Researcher: The target is a UPF0231 family protein from Neptunomonas concharum: MGVEYEFTFDQYEQPLARFDMGSEAFSPWFTDECNTPLKAKQLLEVITQLEQKQRQAFTLIGTEYKLSINQQGAEVSALNLEDEFSDELPEGTNPYDAELQAGCGLEDFKEALTSWLAFLTNH

The starting antibody Fv, numbered sequentially along each chain, is: VH: QVQLVQSGAEVKKPGASVKVSCKASGYRFTRHDISWVRQAPGQGIEWMGWIDPLSGFTNYAQKVQGRVTMTTDRSTSTAYMDLRSLRSDDTAVYYCAREPIQTFKPVSPSLLIYVWGQGTTVTVSS VL: DVVMTQSPLSLPVTLGQPASISCRSSQSLLPSDILGTLNWFQQRPGQSPRRLIYKISNRASGVPDRFSGSGSGTDFTLKISRVEAEDVGFYYCMQDRLVPYTFGGGTKVEIK

Co-folded model of the target and the binder:
């Protein structure tokens, strides 16, 4: 398993995803932006298209994060980082990108998403 | 105020190449994919492919696979379509289009529509 | 590839009368929040395509309310309740659910 995570409930009994060091940006993305079974199912359809080579890439714009998926893997990145890539930014700025980004292989992302869907549907 | 402005008309001989530019303004260039389509004289519209300006990933239609390269320049917000080994049946008006974003959240309807460039006529003749 | 079959190919109408254009897909285009479905474009003579209807039934900004889209699954319809002179041109449906994106053959609307 290339990505470590735990699914649980917060103090208000709402689903909560926790991803380990190196993958922490997935935690708020799963918890807040992919937070219903319907959303997870729709993204699994996208992954099926990628696996069947019916699509080479897919980009999803969330509230706080952008999800980018291709045939090799998935990445979430904070939208505010994207705004800082304007032509006016100094070259080499962004020393904190790693804290606001997470990525993994496509199979690992599919496995996490499938597990998350199962968790969300198991009241 | 979203606008896509394409390069001017081209006349080419068979076997040559053409590179059409598409300068985008009025939106965040990397947040939307760019599609390219073409329309031969008196014909319907044929999709050629798209490019993700952030990653550089592309999907090409099978009919043009191997002859087309789509690229972007983020610093100028410009997309390019390079079609090689031109044939007479490549004579068409070529359009770029900004694709809708894909999102679960409610957004302005202006982000959910295609926005088209004005078109670039490419004529391939002996 | 998803085949989009559009009918009629030619639609002469009298000013002020309704017009209806059918689009059928070879595969179901079920509603989705994040995958494409069915779009309608208008192309006036000598112009680029312009946005008309997105996600089956939503009018783009600036599109008159005489235009409406409907349908589900494989069968979709564009209606113009009262045709005006400015509505002359070609109308195309397009699916963007699956790559390659595909268009219907177009419907030429003209005043008879």
């Amino acid at each position: 398993m290339g990505v470590e995570y735990e699914f649980t409930f917060d103090q208000y009994e709402q689903p909560l995803a926790r991803f380990d060091m190196g993958s922490e940006a997935f935690s708020p993305w799963f918890t807040d932006e992919c937070n219903t079974p319907l959303k997870a199912k729709q993204l699994l359809e996208v992954i099926t298209q990628l696996e069947q080579k019916q699509r080479q890439a897919f980009t999803l714009i969330g509230t706080e994060y952008k999800l980018s998926i291709n045939q090799q893997g998935a990445e979430v990145s904070a939208l505010n980082l994207e705004d800082e890539f304007s032509d006016e930014l100094p070259e080499g700025t962004n020393p904190y990108d790693a804290e606001l980004q997470a990525g993994c292989g496509l199979e690992d992302f599919k496995e996490a998403l499938t597990s998350w869907l199962a968790f969300l549907t198991n009241h | 105020q979203v606008q896509l402005v394409q390069s001017g008309a081209e006349v080419k001989k068979p076997g040559a190449s053409v590179k059409v530019s598409c300068k985008a303004s009025g939106y965040r260039f990397t947040r939307h994919d760019i599609s390219w389509v073409r329309q031969a004289p008196g014909q319907g519209i044929e999709w050629m492919g798209w490019i993700d300006p952030l990653s550089g990933f592309t999907n090409y239609a099978q009919k043009v696979q191997g002859r087309v390269t789509m690229t972007t320049d983020r610093s100028t917000s410009t997309a390019y379509m390079d079609l090689r080994s031109l044939r007479s049946d490549d004579t068409a008006v070529y359009y770029c289009a900004r694709e809708p974003i894909q999102t679960f959240k409610p957004v302005s309807p202006s982000l959910l529509i295609y926005v088209w460039g004005q078109g670039t006529t490419v004529t391939v003749s002996s | 590839d998803v085949v989009m079959t559009q009918s009629p190919l030619s639609l002469p109408v009298t000013l002020g009368q309704p017009a209806s254009i059918s689009c059928r897909s070879s595969q179901s285009l079920l509603p989705s929040d994040i995958l494409g479905t069915l779009n309608w474009f208008q192309q006036r003579p000598g112009q680029s395509p312009r946005r008309l209807i997105y996600k089956i039934s939503n009018r783009a900004s600036g599109v008159p309310d005489r235009f409406s889209g409907s349908g589900s699954g494989t069968d979709f319809t564009l209606k113009i309740s009262r045709v005006e002179a400015e509505d002359v041109g070609f109308y195309y449906c397009m699916q963007d659910r699956l790559v390659p994106y595909t268009f219907g053959g177009g419907t030429k609307v003209e005043i008879k």

How does it sit?

Modeller: Every structure and outcome here is a prediction, with no affinity measurement behind it. The heavy loops cover the target's A57–I61 strand and K66, and reach E82 and D83. Heavy F104 and light CDR1 meet the helix around Q42.

Researcher: The first variant is heavy R31->F/F57->Y/F104->H with light V99->T. R31 pairs with target E82 and D83, F57 touches A57 and N70, F104 touches K39, Q42, L43 and L60, and V99 grazes Q54. Does the modelled complex tighten or loosen?

Modeller: Neither, appreciably, so the start remains the reference. F31 trades salt bridges for packing on target L79, Y57 covers S68–N70, and H104 hydrogen-bonds to Q42. Gains and losses may cancel.

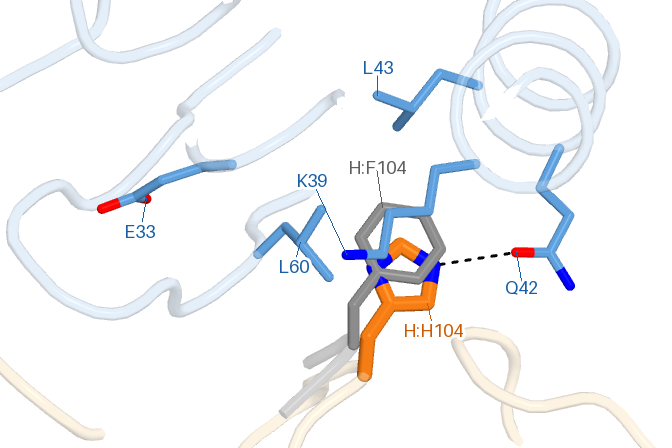
Heavy F104->H near target K39, Q42 and L60, with the old side chain gray, the new orange and the target blue. In every panel, a dashed line is a polar contact in that particular model; only those that persist from model to model count as bonds in the text.

Researcher: Take heavy D52->W/F104->V with light S32->A/D33->P. D52 hydrogen-bonds to target T59, both light residues bond to Q42, and F104 lies against the helix. What is the predicted impact?

Modeller: Strongly negative, with no reliable placement. Removing polar partners while shrinking F104 may undermine both contact patches.

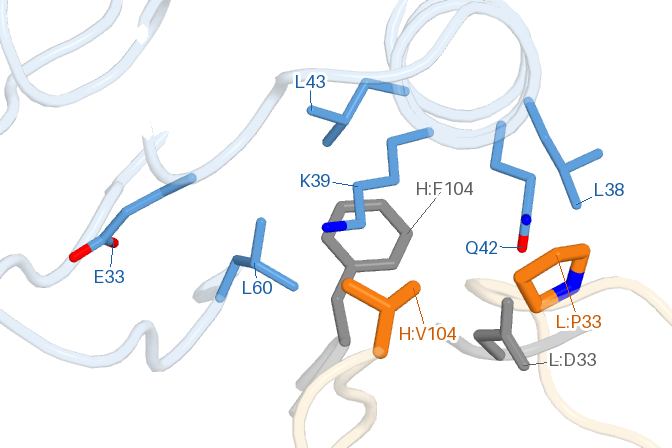
Heavy F104->V and light D33->P, overlaid on the reference pose near target K39 and Q42.

Researcher: In heavy T103->R with light I34->L, T103 holds the target's I61 backbone and I34 nestles among Q42, L43, F58 and L60. How is computed binding favourability affected?

Modeller: It falls sharply, leaving the pose uncertain. Arginine may crowd the strand, or leucine's different branching may fit poorly.

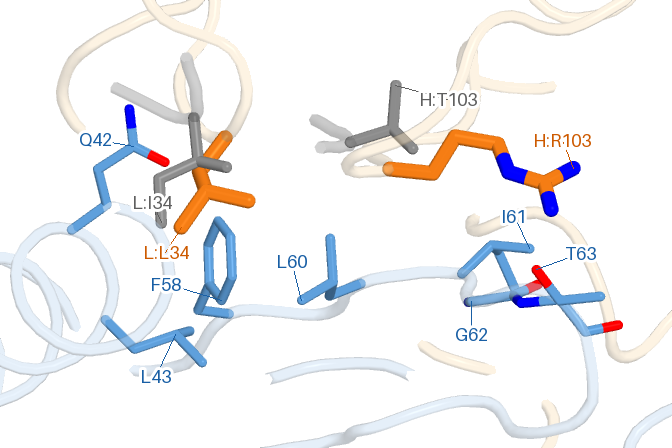
Light I34->L and heavy T103->R beside target F58, L60 and I61.

Researcher: Heavy D52->N/L54->T/T103->L with light D33->Y changes contacts with target T59, K66, I61 and Q42, respectively. Tighter or looser in the model?

Modeller: Much looser, with no dependable pose. Losing acidic groups and T103's hydroxyl could disrupt polar pairing, though no single mutation can be blamed.

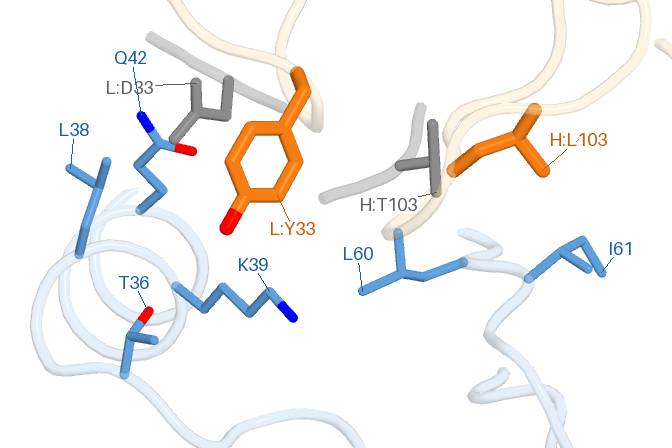
Light D33->Y and heavy T103->L near target Q42 and I61.

Researcher: Consider heavy R31->Y/F104->L with light I34->Y/R97->F. The arginines pair with target E82, D83 and E45, while F104 and I34 share L43 and L60. What impact is expected?

Modeller: Heavily negative. Y34 reaches the target's K39 backbone and Y31 meets I61 and L79, but those salt bridges vanish and L104 keeps only K39. The added aromatics apparently cannot compensate.

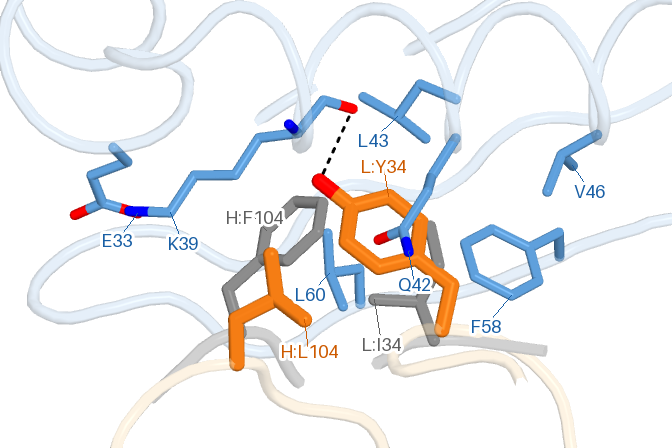
Light I34->Y and heavy F104->L among target K39, L43 and L60.

Researcher: And heavy R31->Q/F57->M/F104->T with light I34->L? These replace the partner of target E82 and D83, the ring on N70, and the pair against L60. Where does predicted favourability go?

Modeller: Far down, and the binder finds no convincing position. Losing aromatic packing is one possible cause.

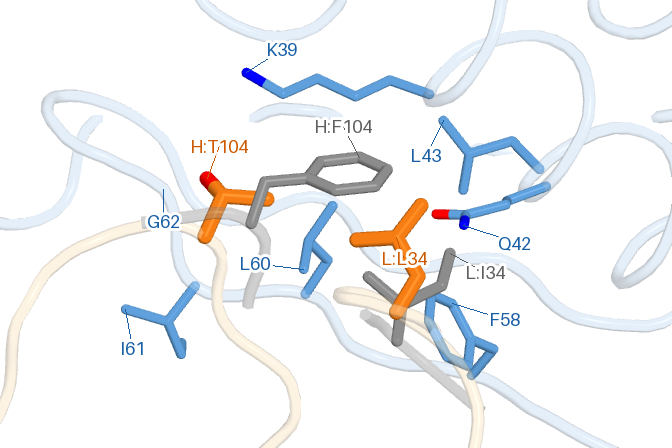
Light I34->L and heavy F104->T near target Q42, L43 and L60.

Researcher: Heavy T103->S removes a methyl from a residue that packs on target I61 and bonds to its backbone. Does the computed complex tighten?

Modeller: It tightens, and this becomes the reference. Serine keeps the hydrogen bond without the packing. Heavy D33 gains target T59 and K66, while heavy R31 loses E82. The smaller residue may let the loops settle differently, although D33 gains the same contacts in the first variant without net benefit.

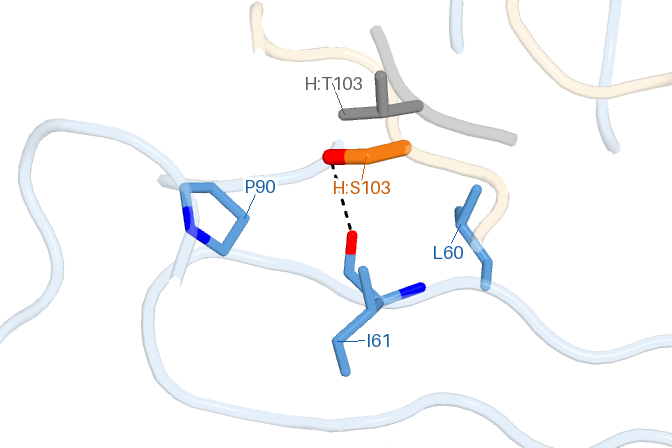
Heavy T103->S beside target L60 and I61.

Researcher: On that reference, take heavy D52->S/S103->T/F104->G with light R97->S. D52 now engages target T59, K66 and S68, S103 bonds to I61, F104 meets the helix, and R97 holds R55's backbone. What is the predicted effect?

Modeller: Severely negative, without a trustworthy pose. Besides restoring the less favoured threonine, this removes a salt-bridging acid and a large ring, probably too much together.

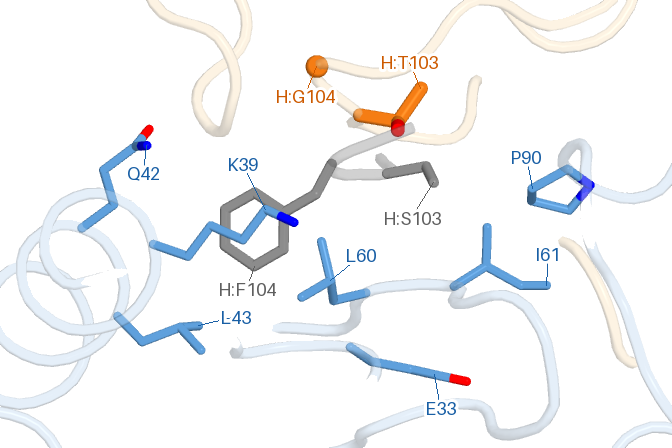
Heavy S103->T/F104->G, overlaid on the reference pose near target K39, L60 and I61.

Researcher: What about heavy Y27->F/N59->K/F104->L with light R97->K? Y27 grazes target F85, N59 bonds to the Q56 and A57 backbone, F104 touches K39 and L60, and R97 holds R55. How does modelled favourability respond?

Modeller: It drops steeply, and the placement is unresolved. Lysine cannot reproduce asparagine's short amide, nor leucine a flat ring, so either could contribute.

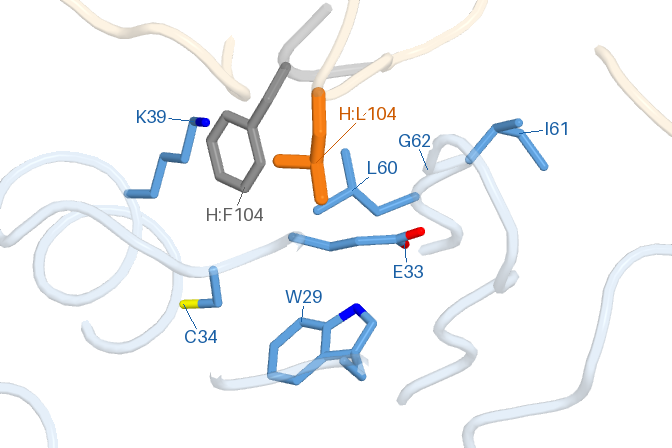
Heavy F104->L near target C34, K39 and L60.

Researcher: In heavy I101->V/K105->R, the old residues rest on target I61 and T63, respectively. Does the model tighten or loosen?

Modeller: It tightens, and both mutations join the reference. V101 still touches I61, while R105 bonds to the target's D32 backbone and pairs with E33. Arginine's broad charged group plausibly suits this acidic patch, but valine may contribute too.

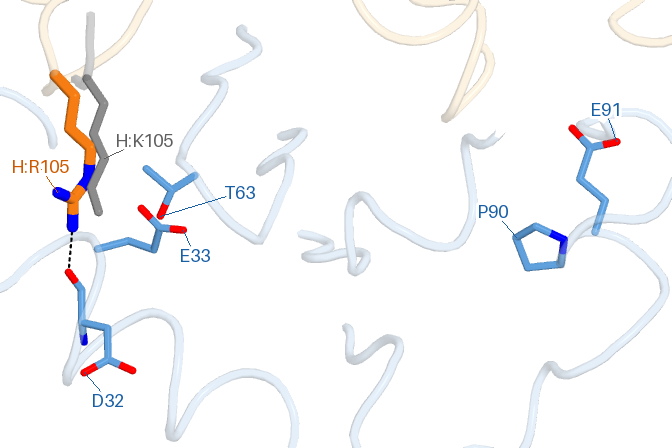
Heavy K105->R near target D32, E33 and T63.

Researcher: Next is heavy R28->N/R31->V/Q102->N/I113->E. R28 now only skims target E82 and D83, R31 packs on I61, Q102 pairs backbones with I61, and I113 has no steady contact. What impact is predicted?

Modeller: Positive, so all are carried forward. N102 adds packing on target F58 and a bond to T59's backbone, while V31 keeps I61 and gains a backbone bond to K66. A closer strand fit may outweigh R105 losing E33 and approaching the like-charged K39. E113 stays off the interface, and individual credit is unclear.

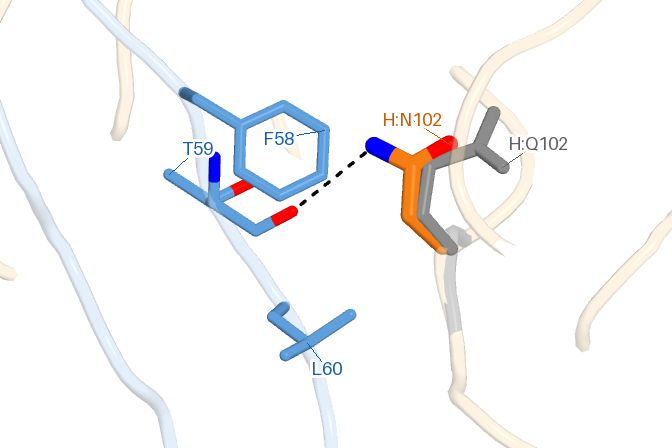
Heavy Q102->N against target F58, T59 and L60.

Researcher: Then heavy F29->W/L54->F/F57->Y with light L35->D. F29 brushes target D83, L54 touches K66 and S77, F57 covers S68–N70 and E75, and L35 packs on V46 and F58. What happens to computed favourability?

Modeller: It falls greatly, despite Y57 bonding to target E75 and D35 pairing with R55. F54 leaves K66, and light R97 loses E45. Putting a charge where leucine covers a hydrophobic patch may be costly.

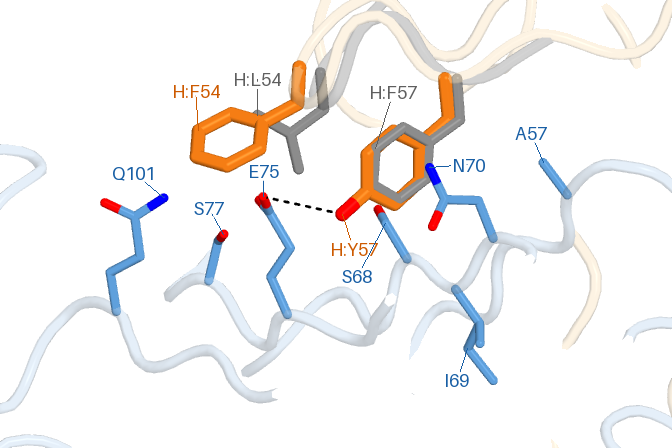
Heavy L54->F/F57->Y near target N70, E75 and S77.

Researcher: Light S32->L replaces a serine that now only brushes target Q42. Is the modelled complex tighter or looser?

Modeller: Essentially unchanged, so the reference keeps serine. Leucine packs on target Q42 and E45, but these polar neighbours probably offer little hydrophobic reward.

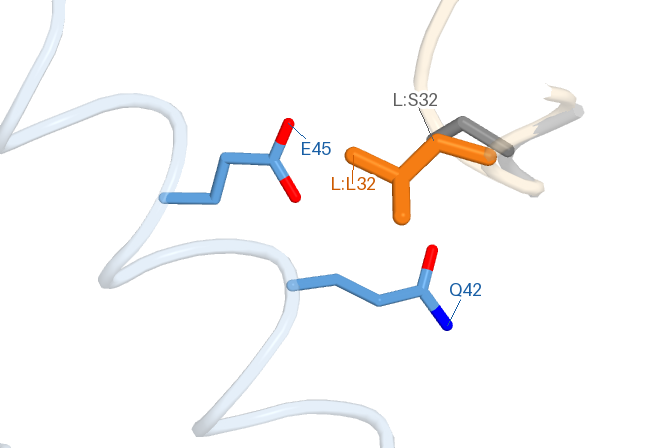
Light S32->L beside target Q42 and E45.

Researcher: Heavy S103->N changes the residue bonded to the target's I61 backbone. How would you describe the predicted impact?

Modeller: Negligible, most likely, and serine stays. Asparagine loses that bond, while heavy N102 gains packing on target L60. The bond therefore seems dispensable, and threonine's drawback may be its branching.

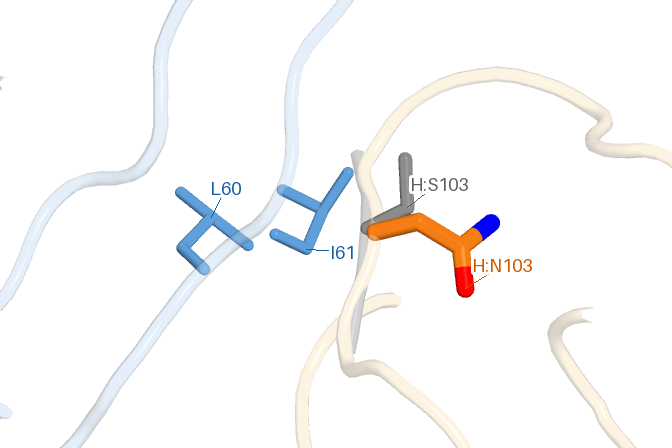
Heavy S103->N near target L60 and I61.

Researcher: In heavy D52->T/N59->R, D52 holds target T59, K66 and S68, and N59 binds the Q56 and A57 backbone. How is predicted favourability affected?

Modeller: It goes far down, and the pose shifts. T52 has no steady partner, R59 merely rests on Q56, and heavy D33 loses T59. The original short polar side chains probably help align the binder on the strands.

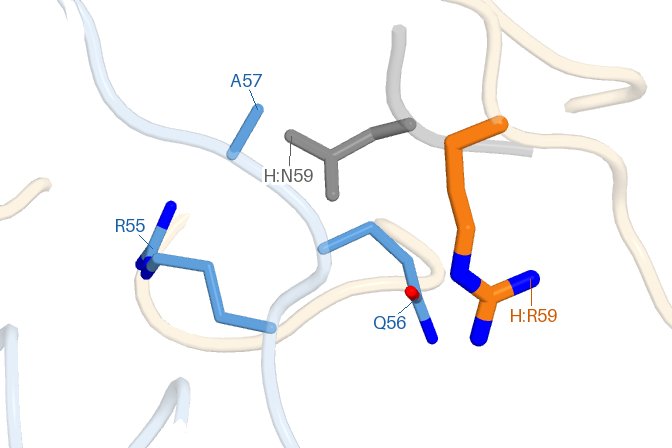
Heavy N59->R beside target R55, Q56 and A57.

Researcher: Heavy T30->W/F57->V changes a residue whose backbone bonds to target K66, and the ring over S68–N70 and E75. Does the computed complex tighten or loosen?

Modeller: It loosens. W30 keeps the backbone bond and adds target D83, but V57 touches only A57 and N70. Reduced coverage of the strands is a plausible cause.

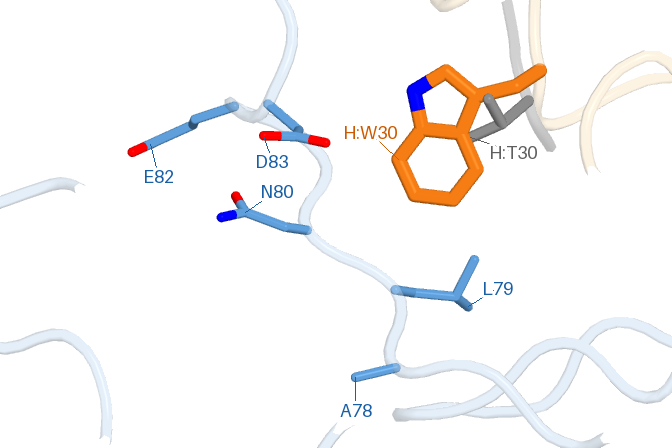
Heavy T30->W near target L79, E82 and D83.

Researcher: Which design is best overall?

Modeller: The one with heavy R28->N/R31->V/I101->V/Q102->N/T103->S/K105->R/I113->E and the original light chain. It is predicted to bind far better than the start, with a confidently modelled interface: VH: QVQLVQSGAEVKKPGASVKVSCKASGYNFTVHDISWVRQAPGQGIEWMGWIDPLSGFTNYAQKVQGRVTMTTDRSTSTAYMDLRSLRSDDTAVYYCAREPVNSFRPVSPSLLEYVWGQGTTVTVSS VL: DVVMTQSPLSLPVTLGQPASISCRSSQSLLPSDILGTLNWFQQRPGQSPRRLIYKISNRASGVPDRFSGSGSGTDFTLKISRVEAEDVGFYYCMQDRLVPYTFGGGTKVEIK

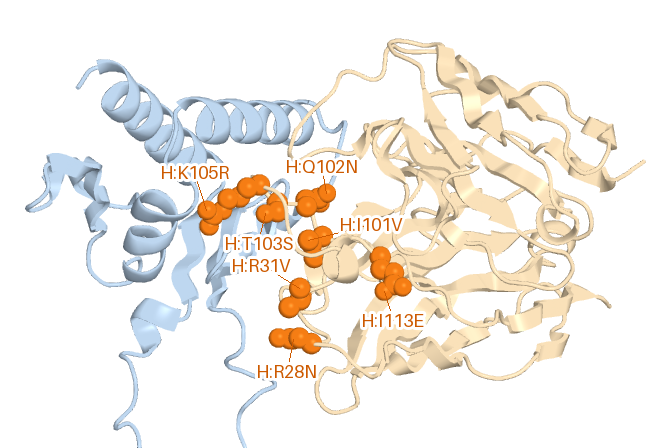
The final complex, with the target pale blue, the binder pale orange and mutated side chains as orange spheres.

Researcher: What does this target want from a binder?

Modeller: The predictions favour compact residues along target Q56–I61: amides at heavy 59 and 102, valines at 31 and 101, and serine or asparagine at 103. Heavy D33 and D52 supply acids for target K66, and heavy F57 provides an aromatic cover over S68–N70.

By the helix, they favour a ring at heavy 104, hydrophobic light I34 and L35 against target F58, L60 and V46, light D33 for Q42, and light R97 for E45 and R55. The starting salt bridges to E82 and D83 appear expendable.

Avoid removing heavy D52's charge, making heavy 104 non-aromatic, lengthening heavy 59 or charging light 35. Those changes appear only alongside others, so their individual costs remain inferences.